Minibinder design against a Brassica FBD domain-containing protein

The binder covers the edge of a β-sheet on the target, an FBD domain-containing protein from Brassica, along with the neighbouring sheet face and loops. All structures and binding outcomes here come from computational prediction, and none has been measured experimentally.

Target sequence, possibly a single domain: KWKNLKTLIIAHDDPLTETFEFQVVGESCNNLTNLKYLGGLGKETVVEIVRYLKNIKRLSLQCAYVSRPGVLLLITGLQNLAILNVLHCKEFDDQTKQAMVGRARVVWF

Starting 68-residue binder: MIVVPLRAGGDTFLLIADPSDIKDEDDIIDLIKRIIRFIISDSDFDFDSDSEFEFEFGGHKHRITVKR

This is the structural model for those sequences.
Amino acid sequence: KWKNLKTLIIAHDDPLTETFEFQVVGESCNNLTNLKYLGGLGKETVVEIVRYLKNIKRLSLQCAYVSRPGVLLLITGLQNLAILNVLHCKEFDDQTKQAMVGRARVVWF
Amino acid sequence: MIVVPLRAGGDTFLLIADPSDIKDEDDIIDLIKRIIRFIISDSDFDFDSDSEFEFEFGGHKHRITVKR
Repeated sequence: KWKNLKTLIIAHDDPLTETFEFQVVGESCNNLTNLKYLGGLGKETVVEIVRYLKNIKRLSLQCAYVSRPGVLLLITGLQNLAILNVLHCKEFDDQTKQAMVGRARVVWF
Repeated sequence: MIVVPLRAGGDTFLLIADPSDIKDEDDIIDLIKRIIRFIISDSDFDFDSDSEFEFEFGGHKHRITVKR
């Protein structure tokens, strides 16, 4: 068990070939506050992150391919989110950028 | 799928990588090191100085020092 785990890093260049157990990590790692995700981020994975990793304060989506609905679900569902880094994501429209800034204290473009 | 605990400065990080084009253990170790370098360059983490990461793979301990 990883009770002292603070940071989860997920990196893949194809869709995950096996189901990662976000529920187990979320239930076992109460100190998990940082998530860095590199790779395509599908809507089902976003739902699991929001559902099980509720304590995330810092989110980085480097080299991630994430849809606008996926990003909006992340920023509305992660109620403790303070820092958002979307540096390597496709540029978002102004409305989506405004939603990010309105929700997170710091947004890194 | 590769699940690799990383240790740095008393903290534990969990790296999950699912590479599509890895053929042997040395390629996996190189990938892990490249991912660590990518992650440390991100200014949204609290790394104020040089960081030494330690991980175990293939029954051996590996270390990488990353400068900011």

Initially, the binder's second strand pairs with the target strand running through Thr7, Ile9 and Ala11. The binder's helix lies across the sheet, and the acidic loop after it reaches target Lys36 and Arg58. Mutations always refer to the binder.

1. F13L+L14I+I39L. Binder Phe13 touches target Thr7, and binder Ile39 meets target Ile9 and Lys36. Binder Leu14 pairs with the target's edge strand and nestles among its Trp2, Leu5 and Leu8. The modelled interaction gets far weaker, with no reliable placement of the binder. All three mutations stay hydrophobic, so side-chain shape probably matters somewhere among them.

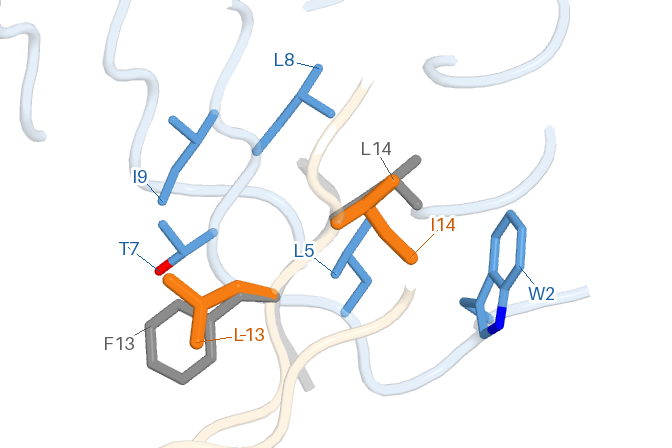
L14I and F13L near target Trp2, Leu5, Thr7, Leu8 and Ile9, with old side chains gray, new ones orange and target residues blue. Dashes in these pictures mark polar contacts in a single prediction; the discussion ignores those that don't recur across predictions.

2. F13R+L14F+D18E. Binder Phe13 and Leu14 change again, along with Asp18, which hydrogen-bonds to target Ala11 and Thr17. Predicted binding weakens sharply, and the model finds no convincing pose. Added charge or bulk may disturb the pairing strand, though no single mutation can be blamed.

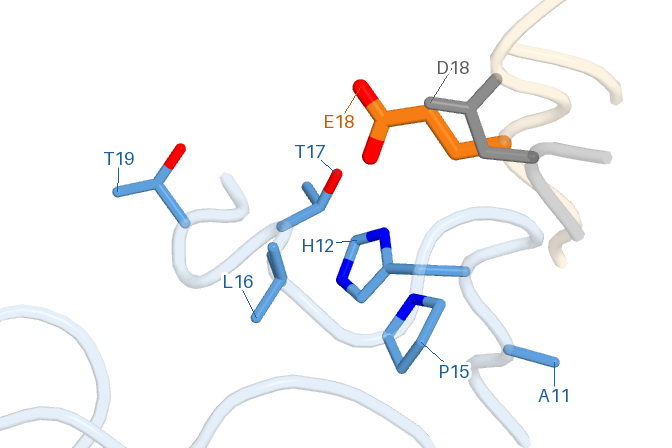
D18E beside target Ala11, His12, Leu16 and Thr17.

3. L14E+I16L+F45L. Besides Leu14, this alters binder Ile16, which rests against target Leu8 and Phe20, and binder Phe45, next to target Asn34. The result is a much weaker modelled interaction and an uncertain pose. A carboxylate in Leu14's hydrophobic niche is a plausible cause, as burying charge is costly.

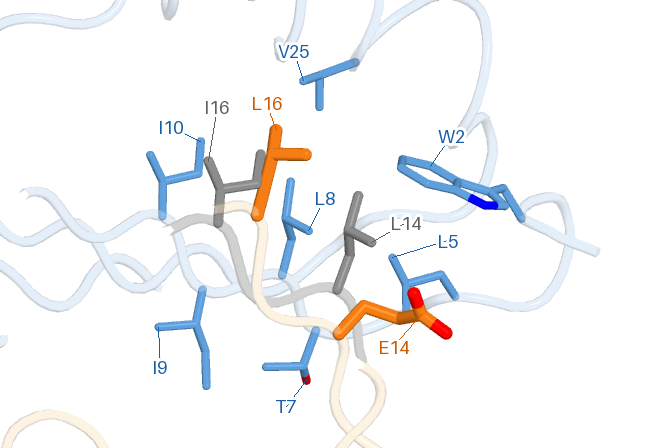
I16L and L14E near target Trp2, Leu5, Leu8 and Ile10.

4. I16V+S43P. Binder Ile16 pairs with target Ile9 and Ala11, while binder Ser43 only grazes target Trp108. The modelled interaction gets stronger, and this variant becomes the running best. Val16 keeps the backbone bonds and the contact with target Phe20, and Pro43 lies against target Leu87 and Trp108. Proline may add nonpolar contact and stiffen the loop, but the two mutations' shares are unknown.

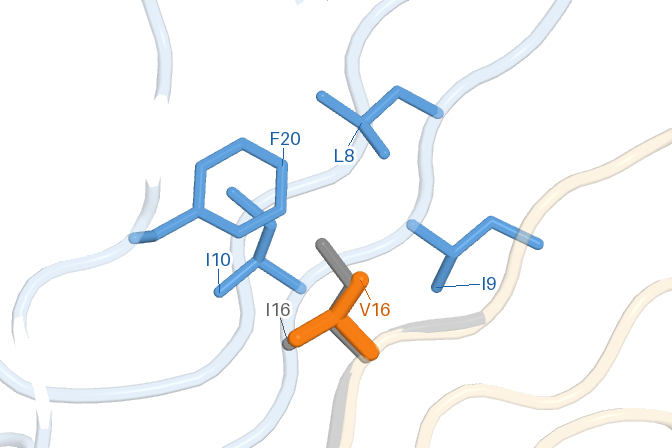
I16V beside target Leu8, Ile9, Ile10 and Phe20.

5. T12S+D42A+D44K. Binder Thr12 makes little contact. Binder Asp42 and Asp44 both form salt bridges with target Lys36 and hydrogen-bond to target Asn85. Against the new running best, predicted binding is far weaker, and the pose is unresolved. Removing both acids and placing a lysine near target Lys36 and Arg58 probably trades attraction for repulsion.

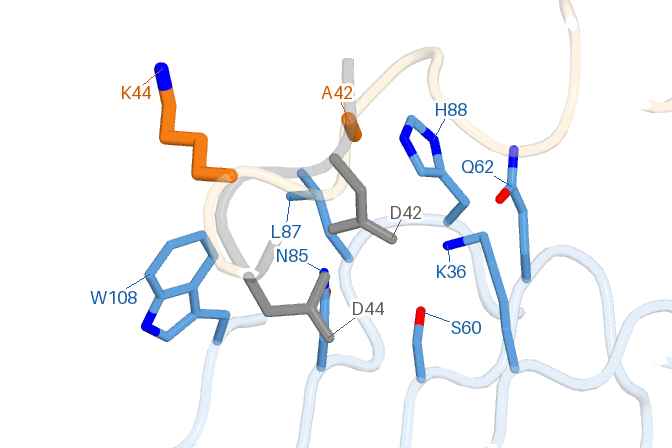
D42A and D44K near target Lys36, Ser60, Gln62 and Asn85.

6. D18P+F38N. Binder Asp18 bonds to target Ala11 and Thr17, and binder Phe38 covers target Leu38, Gln62 and His88. Here the modelled interaction weakens. Pro18 touches target His12 but loses those bonds, while Asn38 offers only a hydrogen bond to target Gln62. Proline lacks a backbone NH, which likely hampers strand pairing.

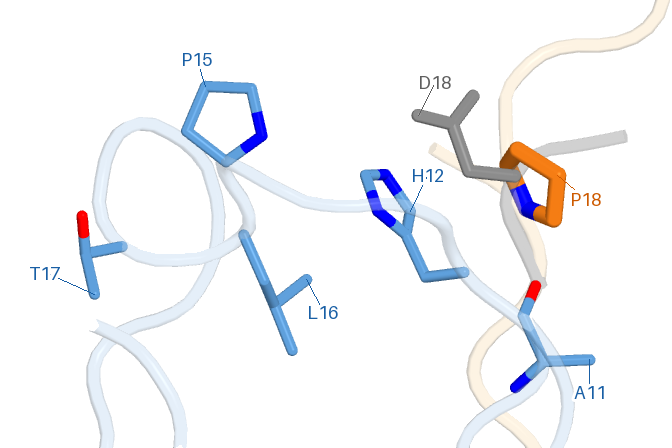
D18P near target Ala11, His12, Leu16 and Thr17.

7. F38Y+D46E. Binder Phe38 sits against target Leu38, Gln62 and His88, and binder Asp46 has no steady partner in the running best. Predicted binding is essentially unchanged, so the running best stays. Tyr38 keeps the same neighbours, suggesting room for a hydroxyl. Glu46 forms a salt bridge with target Arg58 without evident benefit.

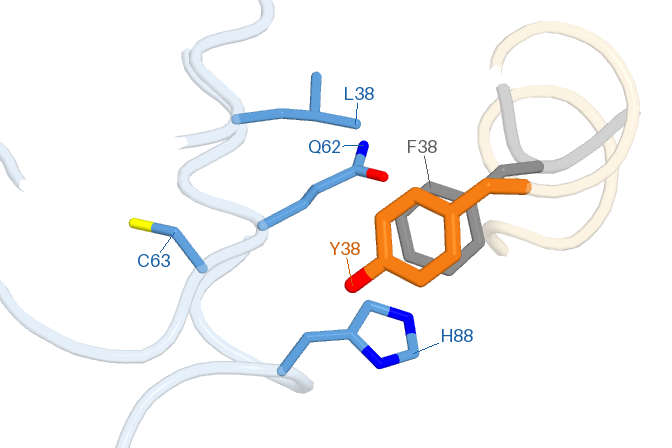
F38Y beside target Leu38, Gln62, Cys63 and His88.

8. D18L+I39F+D44A. Binder Asp18 bonds to target Ala11 and Thr17, binder Ile39 touches target Ile9 and Lys36, and binder Asp44 engages target Lys36, Arg58 and Asn85. The modelled interaction gets much stronger, making this the running best. The pose shifts: Phe39 spans target Thr7 and Ile9, Ala44 retains a backbone bond to target Arg58, and Leu18 makes only light contact. The larger ring may fill the space between helix and sheet better, and shedding two acids may lower the cost of displacing water. None of these effects is isolated.

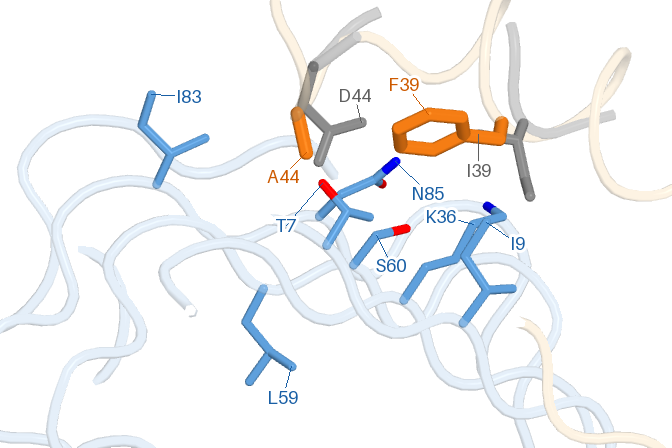
D44A and I39F near target Thr7, Ile9, Lys36 and Asn85.

9. D11E+A17I+P19D. Binder Asp11 skims target Asn4, binder Ala17 now pairs with target Ile9 and Ala11, and binder Pro19 touches target His12. Predicted binding strengthens, and all three mutations are carried forward. Glu11 and Ile17 make little contact, but Asp19 hydrogen-bonds to target Thr17 and Glu18, and binder Leu14 regains its backbone bond to target Thr7. Gripping the target loop plausibly anchors the strand's end, despite the like charge of target Glu18.

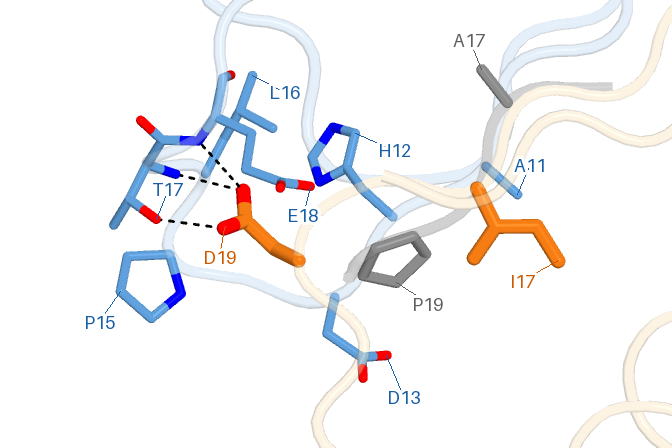
P19D and A17I near target Ala11, His12, Thr17 and Glu18.

10. T12E+F13I+L31K. Binder Thr12 touches target Trp2, binder Phe13 touches target Thr7, and binder Leu31 has no lasting contact. The modelled interaction holds level, and the variant is not kept. Glu12 pairs with target Lys6, Ile13 reaches target Thr7 and Ile9, and Lys31 forms a salt bridge with target Asp13. These peripheral polar bonds may merely replace bonds to water.

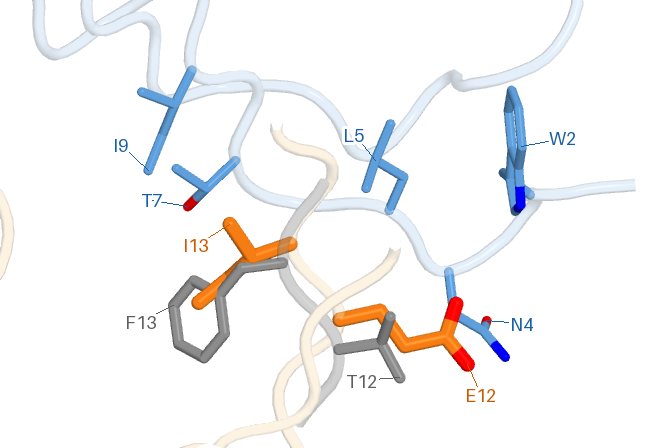
T12E and F13I near target Trp2, Asn4, Leu5, Thr7 and Ile9.

11. F13I+F38E. Binder Phe13 rests on target Thr7, and binder Phe38 on target Leu38 and Gln62. Little changes in predicted binding, and the running best stands. Ile13 again adds target Ile9, whereas Glu38 only brushes the surface. Either the ring at 38 is dispensable or the effects cancel.

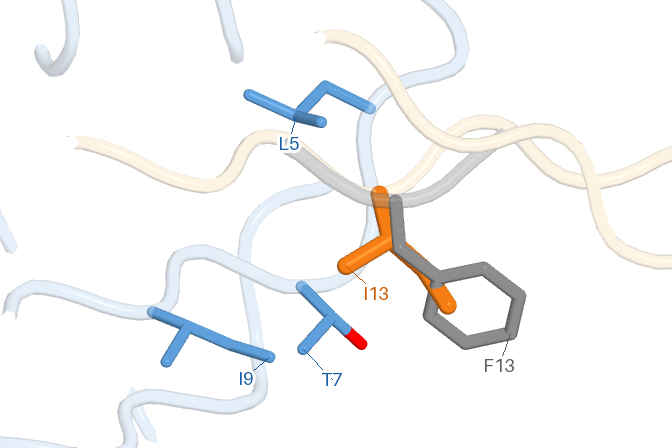
F13I beside target Leu5, Thr7 and Ile9.

12. F13V+L18I. Binder Phe13 contacts target Thr7, while binder Leu18 now pairs with target Ala11 and leans on target Leu16 and Glu18. A weaker modelled interaction follows. Both new residues make only glancing contact, and binder Leu14 loses its backbone bond to target Thr7. These β-branched side chains may nudge the strand out of alignment.

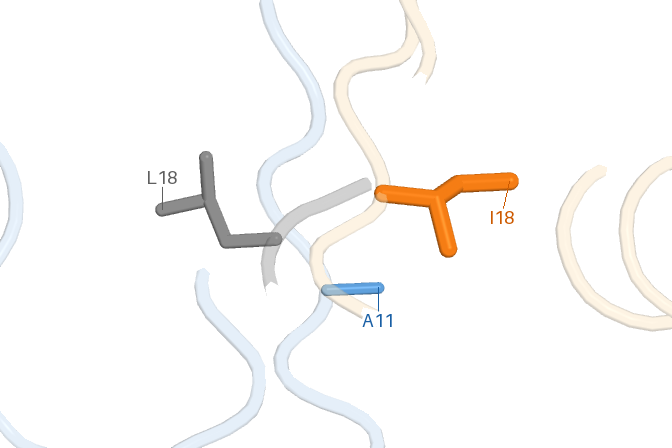
L18I near target Ala11, with the old binder overlaid on the new pose.

13. F13I+E52V. Binder Phe13 meets target Thr7, and binder Glu52, on the third strand, makes no steady contact. Predicted binding stays about where it was, and neither mutation is adopted. Ile13 touches target Thr7 and Ile9, and Val52 remains off the interface. Isoleucine thus looks like an even exchange at position 13.

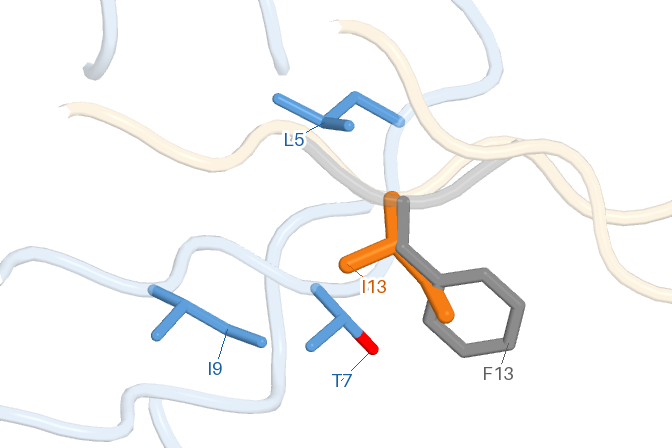
F13I with target Leu5, Thr7 and Ile9.

14. F13I+D21T+F38E. This repeats variant 11's changes over target Thr7, Leu38 and Gln62, and also replaces binder Asp21, which has no steady partner. The modelled interaction gets weaker. Thr21 makes a backbone bond to target Asp13, but Ile13 and Glu38 make scant contact and binder Leu14 loses its bond to target Thr7. The comparison with variant 11 implicates D21T in this background, perhaps through a displaced strand.

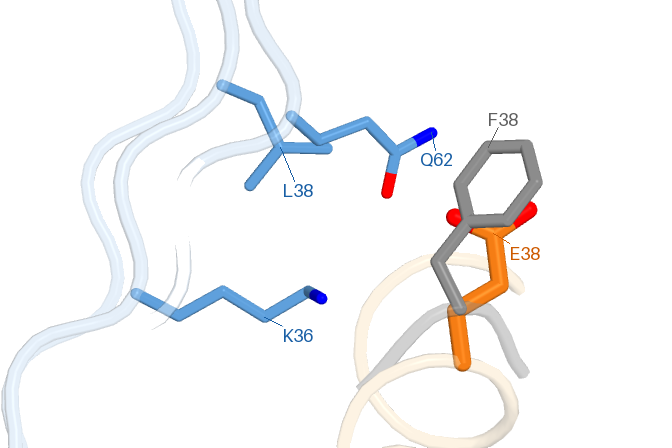
F38E near target Lys36, Leu38 and Gln62.

15. P5R+P43K. Binder Pro5 lies against target Trp2, and binder Pro43 against target Trp108. There is no appreciable change in predicted binding, so both prolines stay. Arg5 and Lys43 each keep the tryptophan contact, probably because their long aliphatic stems can also lie along an aromatic ring.

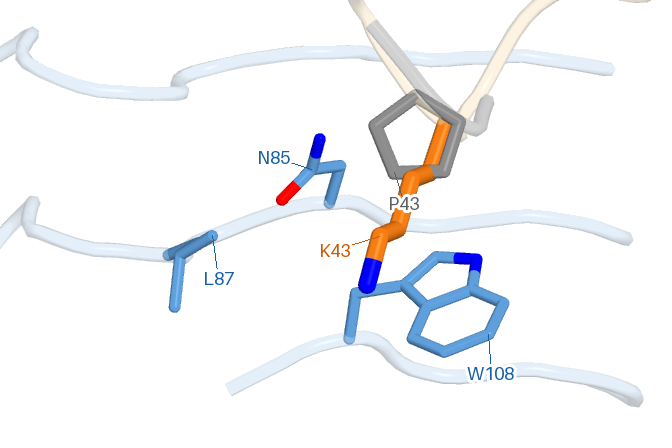
P43K beside target Asn85, Leu87 and Trp108.

16. L15F+F39Y+D46N. Binder Leu15 touches target Ile9, binder Phe39 covers target Thr7, Ile9 and Lys36, and binder Asp46 now forms a salt bridge with target Arg58. The modelled interaction weakens greatly. Phe15 and Tyr39 keep the same partners, while Asn46 loses the salt bridge. Crowding around target Ile9 or a buried hydroxyl may contribute, but the contacts alone do not explain so large a drop.

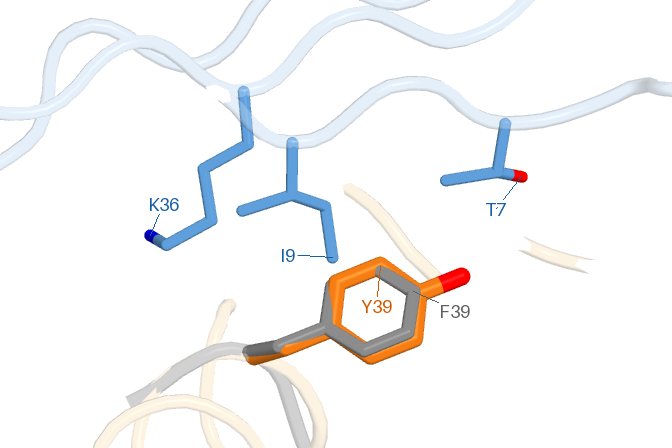
F39Y near target Thr7, Ile9 and Lys36.

17. L18G+I35T. Binder Leu18 contacts target Ala11, Leu16 and Glu18, and binder Ile35 lightly touches target Ile9, Ala11 and Leu38. Predicted binding comes out weaker. Thr35 only grazes target Ile9. Gly18 keeps the backbone pairing but has no side chain, and binder Asp19 loses part of its hold on the target loop. Leucine probably helps seat its neighbour.

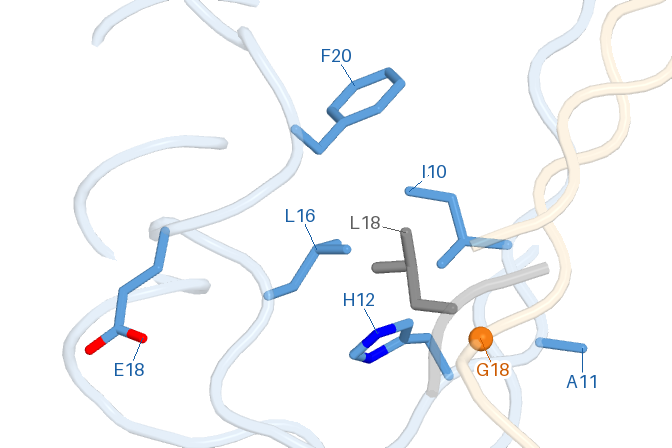
L18G near target Ala11, Leu16, Glu18 and Phe20.

18. L18K+D42Y. Binder Leu18 sits against the target loop, while binder Asp42 forms a salt bridge with target Lys36 and hydrogen bonds with target Ser60 and Asn85. The modelled interaction is far weaker. Tyr42 touches target Ser60 and Asn85 without those polar bonds. Lys18 reaches target His12 and Phe20, but binder Asp19 loses bonds to target Thr17 and Glu18. Both anchors seem to loosen together.

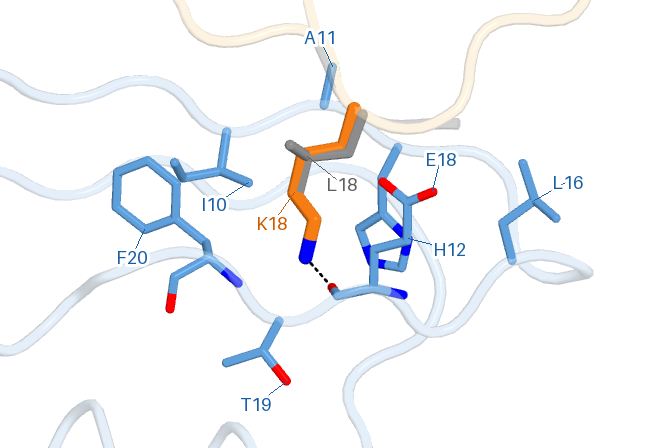
L18K near target Ala11, His12, Glu18 and Phe20.

The best design overall is variant 9, which carries D11E+I16V+A17I+D18L+P19D+I39F+S43P+D44A. Its interface is confidently modelled, and its predicted binding is far stronger than the starting design's.

Final binder: MIVVPLRAGGETFLLVILDSDIKDEDDIIDLIKRIIRFFISDPAFDFDSDSEFEFEFGGHKHRITVKR

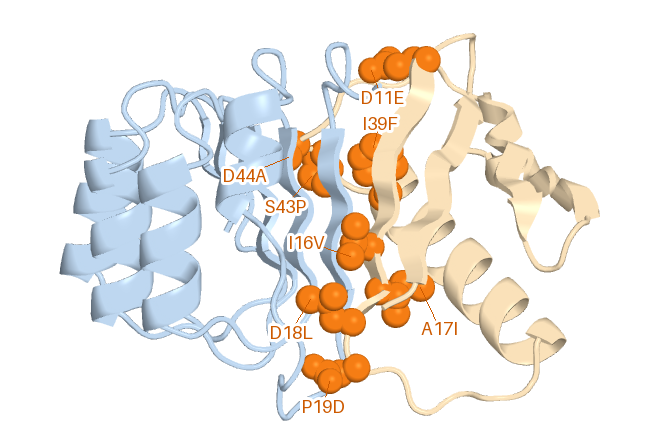
The whole final complex, with the target pale blue, the binder pale orange and side chains that differ from the start as orange spheres.

The predictions favor a binder strand paired with target Thr7, Ile9 and Ala11 through binder positions 14, 16 and 18. Leucine suits 14, among target Trp2, Leu5 and Leu8; valine suits 16, against target Phe20; and leucine suits 18, followed by an aspartate that hydrogen-bonds to target Thr17 and Glu18. Over the sheet, the favored binder residues are Leu15 and Phe39 around target Ile9, Asp42 facing target Lys36, Ser60 and Asn85, and Asp46 by target Arg58, with a small neutral residue at 44 and Phe45 lying across target Asn34, Lys36 and Arg58. Binder positions 5, 13, 38 and 43 accept some alternatives.

The predictions argue against replacing binder Leu14, Leu18 or Asp42, putting lysine at 44, combining bulkier residues at 15 and 39 with a neutral 46, or displacing the paired strand. Because every variant combines mutations, these preferences for individual positions remain inferences.